Interviewer: The target is an RmlD-like substrate binding domain-containing protein from Bacillus: MKKLLILGASGLIGKALAEQVREDFKIYATYHSAVNRTVSERDIQLDVGDPGAAGSLISSIRPDITVSCLRGDFSAQLKFHQELAEAMKDGNSMLYYFSTANVFDGDFSKHHNENDMPQSQTDYGRFKIRCESMLQGVLGERAAIIRIPAIWGKKSQRLSHLKDALQKKEGMEAYTNLACNHLTDVQLARAVSYMMENRLKGIFHLGTKDMLSQFAFAARLAERLPGNQESIRPVIFEDEHNSYHFGLESIRQDIPPHLVFSHDDMIEELLK

The starting nanobody, numbered sequentially along its chain, is: EVQLVESGGGLVQAGGSLRLSCVASGIPDDNVILAWYRQPPGNERDWVATIFVLRTSYADSVKGRFTVSRDNAKNTLYLQMNSLEPEDTATYYCWDSDNFIWGQGTLVTVSS

This is the structural model for those sequences.
């Protein structure tokens, strides 16, 4: 049975991935706080700030595949991932690194595919671009980059906040002139499982194949939830003639159709 | 758990200034749209200002007096309020549009 190392496994994505592939891999999972452990029988406490931690994980576990879902301090993460890549340099193992749609937050004139050059105006987006470049520079094609939109889950904070807004009078605002795509944690895990099984390489944009405005997406969720749908108020940034695009398009041909989801598929999975 | 925490509210005389801060605790590193809203006593919550990465937009009632900004390194949203009027009295809330999170609010009282 191949060994899978999941870095940062206590979050939404890490838990969904571990559950999806638990019969297929011997899973080693890291957590930062003891409260957040338990996605695997092989839970490992990790402080990304500890020098040599990445090298120690690789040498002691010798994983066939590593997936990084890490969060936290950008500088510490960059150093950790550089050490991780150096420790993996002389082997054959794959790294799947979760990046973000925010690598394109310097250009809202269009949605972006895997061939578009990243440009970011935020520290988060710039940090992710630096990690992408560094990992691919050290590991080449063994560093697969997975860019994702906002990920939703049945236990995600985003869904909880929307449910609260529908039940409470405080409400929420949602933009009609900002469009993007979405994906559930479960659907993301299914797609990544396929990518790992087939050792797919390169840059991946994983999200629904269609785009919705922020308002249209929230409204469609609200139609299926109890509460006051009028609590979701449509708003426009600047004026109605402006359109902003923050979706991840895909031009890849090697993801099978049953793992390419519409918003209908995504919403059904989220709310079932 | 991600939370938004506002600070900097208080009592100020008309014509005065205040600077509000909104700090994200937890991990909403991915936000690109943040906003300020205010709720006058006994009234609905009104939009004040939005920052969309580097672009800003303001309600007509505050243009020229208020300035929204963010410090991305500190994940902090600011509202600089100048030339305050009694009509600016409200509880001010920050809003993270990407994560659908309201802050808890900070009270601003402008006396005449």
């Amino acid at each position: 049975m191949k060994k899978l190392l999941i870095l940062g496994a206590s979050g939404l994505i890490g838990k969904a991935l571990a559950e999806q592939v638990r019969e297929d891999f011997k899973i080693y999972a890291t957590y930062h706080s003891a409260v957040n452990r338990t996605v695997s029988e092989r839970d490992i406490q990790l402080d990304v700030g500890d020098p040599g931690a990445a090298g120690s994980l690789i040498s002691s576990i010798r994983p066939d595949i590593t997936v990084s879902c890490l969060r936290g301090d950008f500088s510490a993460q960059l150093k950790f991932h550089q050490e991780l890549a150096e420790a993996m340099k002389d082997g054959n193992s794959m790294l799947y690194y979760f990046s973000t749609a925010n690598v394109f937050d310097g250009d809202f004139s269009k949605h972006h595919n895997e061939n578009d050059m990243p440009q970011s105006q935020t520290d988060y987006g710039r940090f992710k671009i630096r990690c992408e470049s560094m990992l691919q520079g050290v590991l080449g094609e063994r560093a697969a980059i997975i860019r994702i939109p906002a990920i939703w889950g049945k236990k995600s904070q985003r869904l909880s906040h929307l449910k609260d807004a529908l039940q409470k009078k405080e409400g929420m605002e949602a933009y009609t002139n900002l469009a993007c795509n979405h994906l559930t944690d479960v659907q993301l895990a299914r797609a990544v499982s396929y990518m790992m099984e087939n050792r797919l390489k390169g840059i991946f944009h994983l999200g629904t194949k269609d785009m919705l405005s922020q308002f249209a997406f929230a409204a469609r969720l609200a139609e299926r939830l109890p509460g006051n749908q009028e609590s979701i108020r449509p708003v426009i940034f600047e004026d109605e003639h402006n359109s902003y695009h923050f979706g991840l398009e895909s031009i890849r041909q090697d993801i099978p159709p049953h793992l390419v989801f519409s918003h209908d598929d995504m919403i059904e999975e989220l709310l079932k | 758990e991600v939370q938004l925490v506002e600070s900097g509210g208080g009592l100020v005389q008309a014509g005065g200034s205040l600077r509000l801060s909104c700090v994200a605790s937890g991990i909403p590193d991915d936000n690109v749209i943040l906003a300020w809203y205010r709720q006058p006593p006994g009234n609905e919550r009104d939009w004040v200002a939005t920052i969309f990465v580097l672009r800003t937009s303001y309600a007509d009632s505050v243009k020229g007096r208020f300035t929204v900004s963010r410090d991305n390194a500190k994940n902090t949203l600011y509202l600089q309020m100048n030339s305050l009027e009694p009509e600016d009295t409200a509880t001010y809330y920050c809003w993270d549009s990407d994560n659908f999170i309201w802050g808890q609010g900070t009270l601003v009282t402008v006396s005449s």

Designer: All structures and binding changes here come from computer predictions of each variant's interface, not from measurements.

Interviewer: Round one makes F52E+R55Y+S57K in the binder's CDR2. All three original residues touch target F237, and F52 also meets target F108 and Y244. What affinity change is expected?

Designer: A large predicted decrease, with no reliable placement on the target. Putting a charged glutamate among aromatic rings is plausibly costly, though any of the three substitutions could contribute.

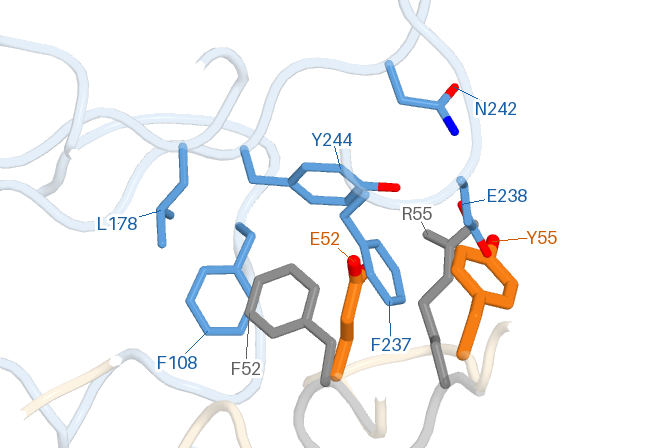
F52E and R55Y overlaid on the parent's pose near target F108, F237 and Y244, with old side chains gray, new ones orange and target residues blue. Each close-up shows one of several predicted models, with close polar atoms joined by dashes; only those that persist from model to model count as bonds in the text.

Interviewer: Round two is D30I+T50H. In CDR1, D30 forms a salt bridge with target R158, hydrogen-bonds through its backbone to N102 and touches Y124. T50, in CDR2, hydrogen-bonds to target Y175 and touches F237. Would this bind better or worse than the parent sequence?

Designer: Worse, by prediction. I30 keeps only target Y124, while H50 lies against target F237 and E238 without the bond to Y175. Binder D29 takes over the salt bridge, but that apparently cannot offset the lost polar contacts.

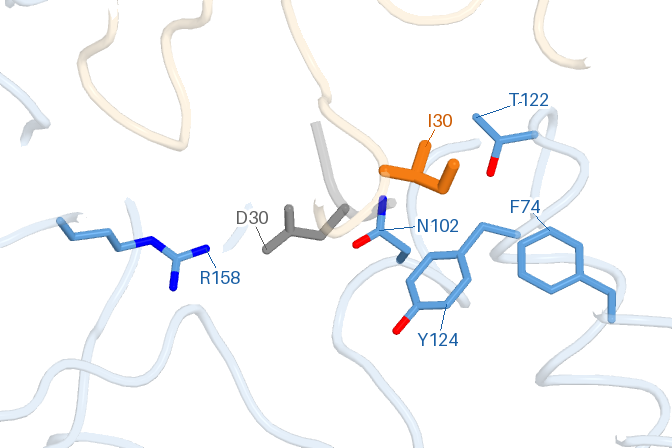
D30I near target N102, Y124 and R158.

Interviewer: Round three is I33M+V53R+R55Y. CDR1's I33 rests on target Y175 and L178, V53 on target F108 and Q121, and R55 on target F237. A stronger binder or a weaker one?

Designer: A much weaker one in the model, which finds no convincing complex. Arginine may be too large for position 53, but its effect can't be separated from the others.

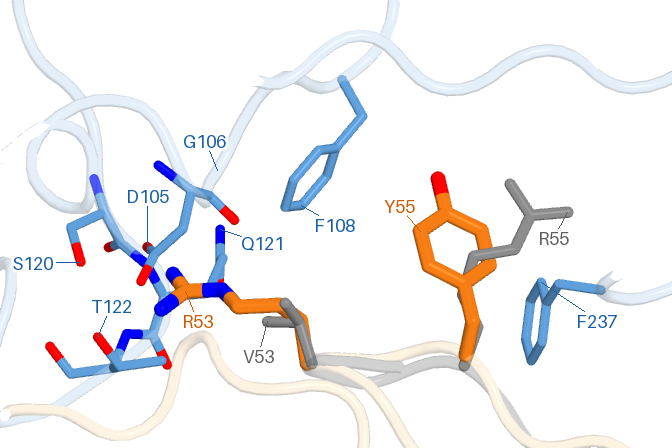
R55Y and V53R overlaid on the parent's pose near target F108, Q121 and F237.

Interviewer: Round four is D29Y+L54V+F100Y. D29 touches target F74 and Y124, L54 touches target Q121, and CDR3's F100 sits against target W152, M172 and Q214. Favourable or unfavourable?

Designer: Favourable, as predicted, so this becomes the parent sequence. Y29 keeps both aromatic neighbours and adds a hydrogen bond to the backbone of target G72. Y100 retains its partners, and V54 makes no consistent contact. Binder D30 shifts toward target T122 and D123, giving up its salt bridge. A ring probably suits the F74 and Y124 surface better than a carboxylate does, although the three substitutions share the credit.

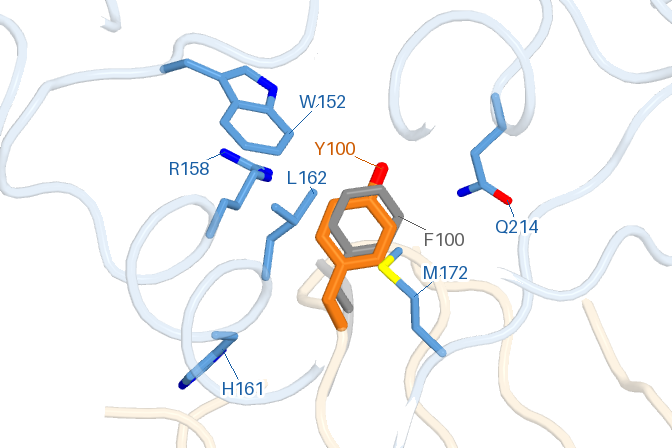
F100Y near target W152, M172 and Q214.

Interviewer: Round five is Y29F+N31T+I33V, all in CDR1. Y29 has the contacts you just described, N31 hydrogen-bonds to target N102 and touches Y124, and I33 now meets target Y175 and F237. Stronger or weaker than the new parent?

Designer: Far weaker, the prediction says, with no dependable binding position. Losing the tyrosine hydroxyl and asparagine amide could remove hydrogen bonds, while valine offers less nonpolar surface.

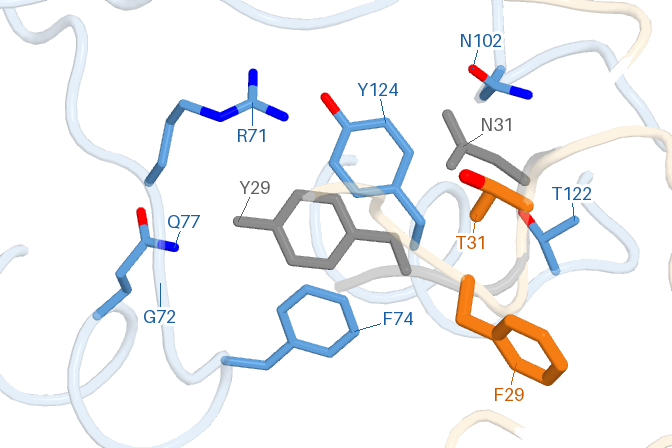
N31T and Y29F overlaid on the parent's pose near target G72, F74, N102 and Y124.

Interviewer: Round six is D30L+D98E+N99Q. D30 hydrogen-bonds to the backbone of target D123 and Y124, close to D123's negative charge. In CDR3, the backbones of D98 and N99 bond to target R158 and H161 respectively. How is affinity expected to change?

Designer: It is predicted to fall sharply. E98 and Q99 keep those backbone bonds, but L30 loses steady contact, and binder Y29 and N31 lose their hydrogen bonds to target G72 and N102. I infer that CDR1 loosens, outweighing any relief from charge repulsion.

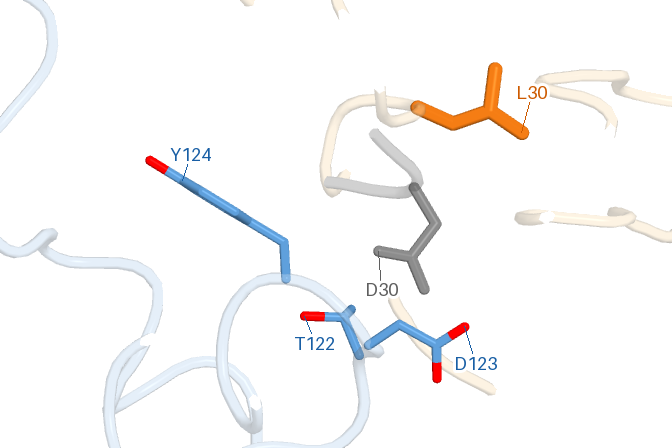
D30L near target T122, D123 and Y124.

Interviewer: Round seven is F52L+S57R. F52 now lies against target D105, F108 and T122, while S57 only grazes target E238. Better or worse than the parent?

Designer: Much worse in the prediction, which leaves the binder's position uncertain. Arginine might seem a natural partner for E238, but nothing here supports that pairing, and the earlier contacts don't tell us which substitution is responsible.

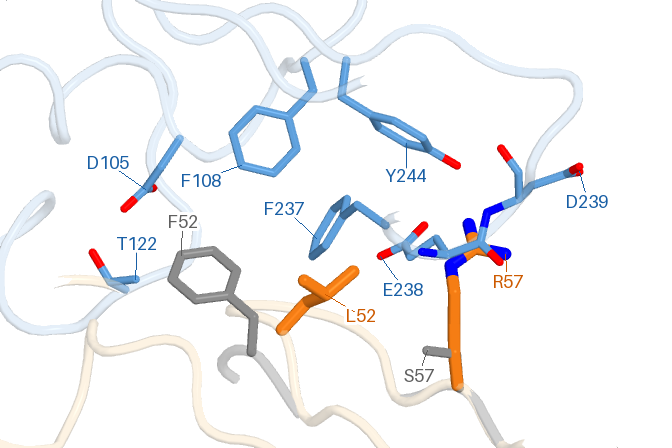
F52L and S57R overlaid on the parent's pose near target F108, T122 and E238.

Interviewer: Round eight is Y29F+R55G+S57W. Y29 bonds to target G72, R55 touches target F108 and forms a salt bridge with E238, and S57 brushes E238. Does this make a stronger binder or a weaker one?

Designer: A far weaker one, as modelled, without a trustworthy pose. Glycine cannot supply arginine's charge or contact surface, and tryptophan may crowd position 57. The missing hydroxyl at 29 could matter too.

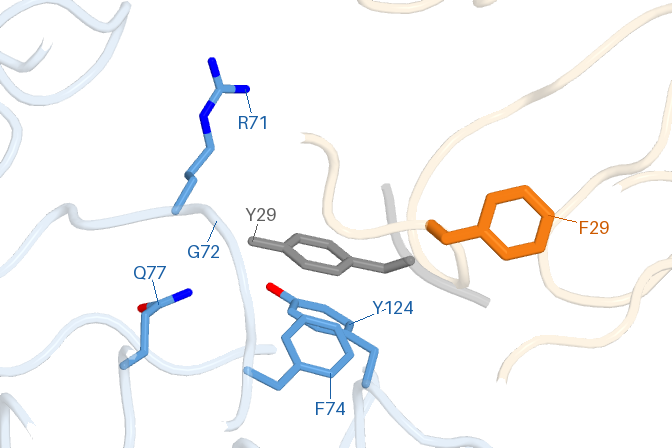
Y29F near target G72, F74 and Y124.

Interviewer: Round nine is W95V+N99D, in CDR3. W95 lies against target M172 and E173, and N99's backbone bonds to target H161. Is that favourable or unfavourable?

Designer: Strongly unfavourable by prediction, and no clear docking emerges. Valine probably cannot cover the target strand as tryptophan's broad ring does, although the added charge at 99 may also hurt.

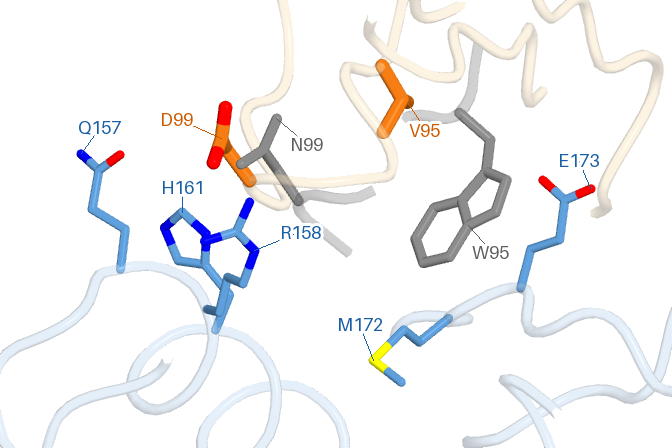
N99D and W95V near target H161, M172 and E173.

Interviewer: Round ten is N31D+Y100N. N31 bonds to target N102 and touches Y124, while Y100 contacts target W152, M172 and Q214. Stronger or weaker?

Designer: Predicted to be far weaker, with the complex left unresolved. Asparagine at 100 would leave a largely nonpolar site underfilled, and aspartate at 31 cannot donate a side-chain hydrogen bond. Either could explain it.

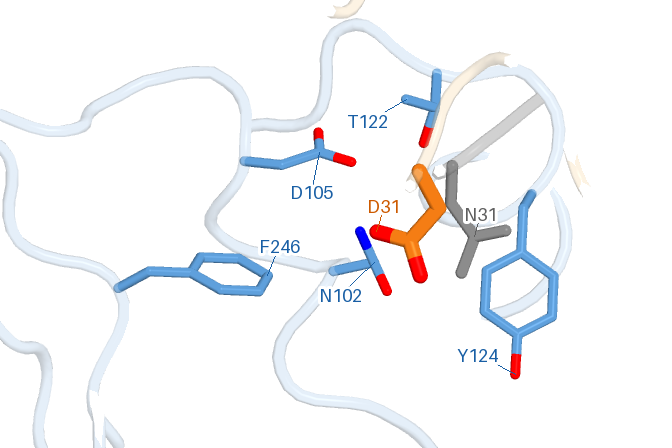
N31D overlaid on the parent's pose near target N102, D105 and Y124.

Interviewer: Round eleven is Y29F+F52L. Y29 bonds to target G72 and touches F74 and Y124, and F52 meets target D105, F108 and T122. What is the expected affinity change?

Designer: A large computed decrease, again without a credible pose. Both substitutions look conservative, but Y29F has now appeared in several such variants, so I suspect the hydroxyl matters. It is not isolated here.

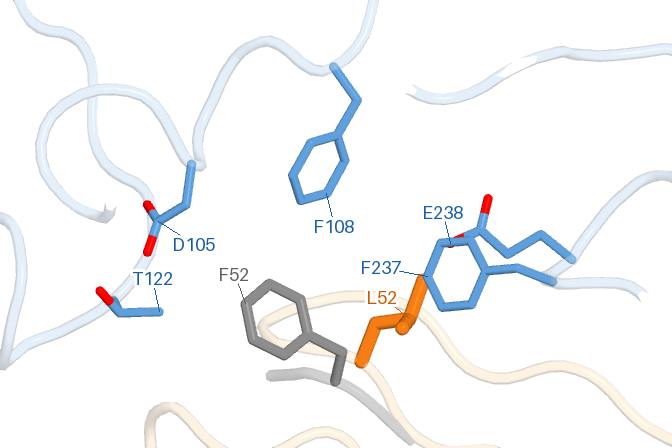
F52L overlaid on the parent's pose near target D105, F108 and T122.

Interviewer: Round twelve is F52L+V53A. F52 has those same neighbours, and V53 touches target T122. Would this bind better or worse than the parent?

Designer: Better, according to the prediction, and it becomes the parent sequence. L52 settles among target F108, L178, F237 and Y244, while A53 meets target D105 and F108. Binder D30 moves away from target D123 and regains its salt bridge to R158 and backbone bond to N102. The smaller pair may let CDR2 seat leucine in the hydrophobic patch. Since F52L fares poorly with other partners, its value seems to depend on the accompanying substitution.

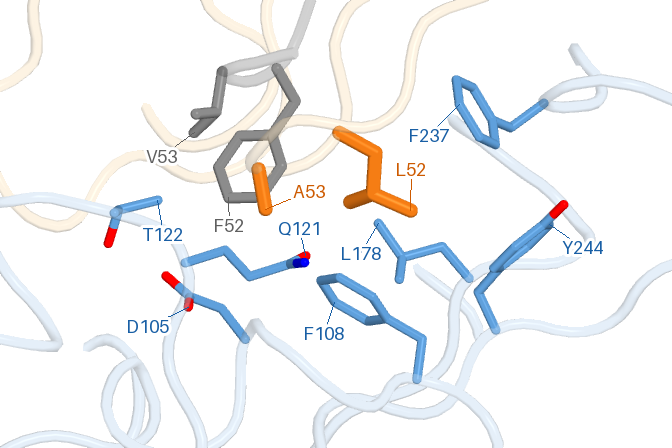
F52L and V53A near target D105, F108, L178, F237 and Y244.

Interviewer: Round thirteen is G26W+R55F. CDR1's G26 scarcely reaches target R71. R55 now rests on target F237 and Y244, with a salt bridge to E238. A stronger binder or a weaker one?

Designer: A much weaker one in the model, with no settled placement. Phenylalanine could meet the rings but cannot pair with E238, and replacing glycine with tryptophan may distort CDR1.

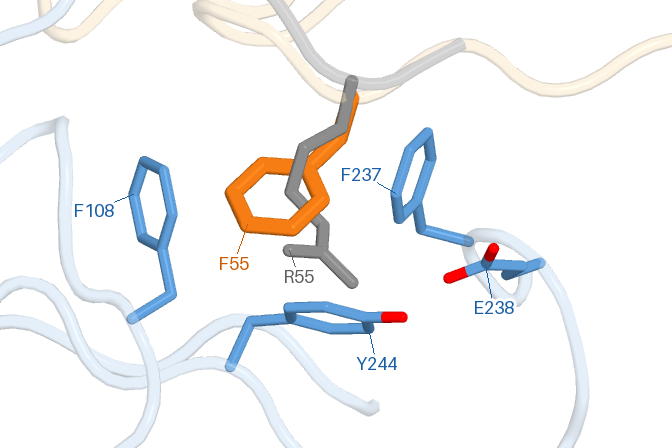
R55F overlaid on the parent's pose near target F237, E238 and Y244.

Interviewer: Round fourteen is Y29F+V32L+A53V. Y29 touches target G72, F74 and Y124, V32 in CDR1 touches target F108 and F246, and A53 touches target D105 and F108. Favourable or unfavourable?

Designer: Predicted to be very unfavourable, with no reliable complex. Enlarging both 32 and 53 may crowd target F108. Y29 shows no hydrogen bond to target G72 in this parent, so losing that bond cannot be the explanation here.

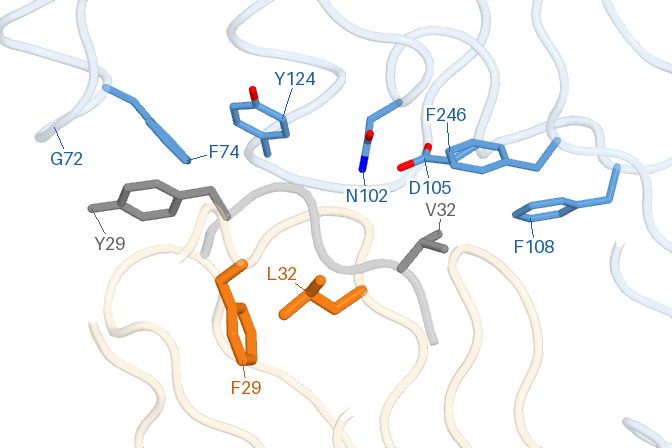
Y29F and V32L overlaid on the parent's pose near target G72, F74, F108 and F246.

Interviewer: Which design comes out best overall?

Designer: The round twelve design, carrying D29Y+F52L+V53A+L54V+F100Y. Its interface is modelled with confidence, and it is predicted to bind far better than the start.

Its sequence is: EVQLVESGGGLVQAGGSLRLSCVASGIPYDNVILAWYRQPPGNERDWVATILAVRTSYADSVKGRFTVSRDNAKNTLYLQMNSLEPEDTATYYCWDSDNYIWGQGTLVTVSS

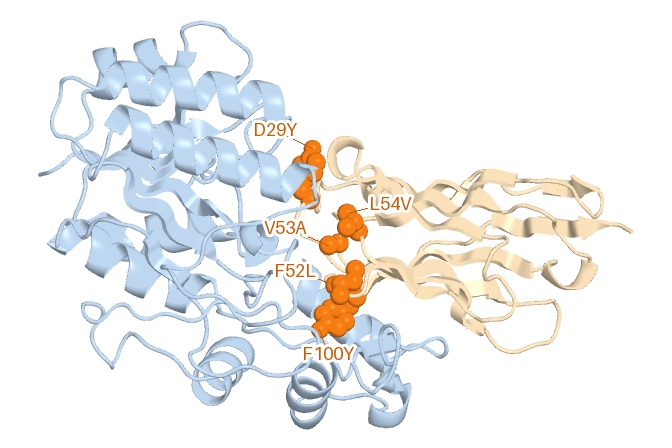
The whole final complex, with the target pale blue, the binder pale orange and side chains that differ from the start as orange spheres.

Interviewer: What does this target want from a binder?

Designer: In CDR1, the predictions favour tyrosine at 29 against target F74 and Y124, aspartate at 30 near target R158, and the nonpolar V32 and I33. In CDR2, they favour leucine at 52 paired with alanine at 53 around target F108, threonine at 50 bonding to target Y175, arginine at 55 reaching target E238, and a small serine at 57.

In CDR3, they favour large aromatics, with W95 on target M172 and E173 and Y100 by target W152 and M172. Between them, binder residues 97 to 99 hydrogen-bond to target Q214, R158 and H161.

Variants fare poorly with phenylalanine at 29, a hydrophobic residue at 30, no arginine at 55, a long or bulky residue at 57, or no ring at 95 or 100. Every substitution comes with others, so these are predicted preferences of combinations, and no single position is tested alone.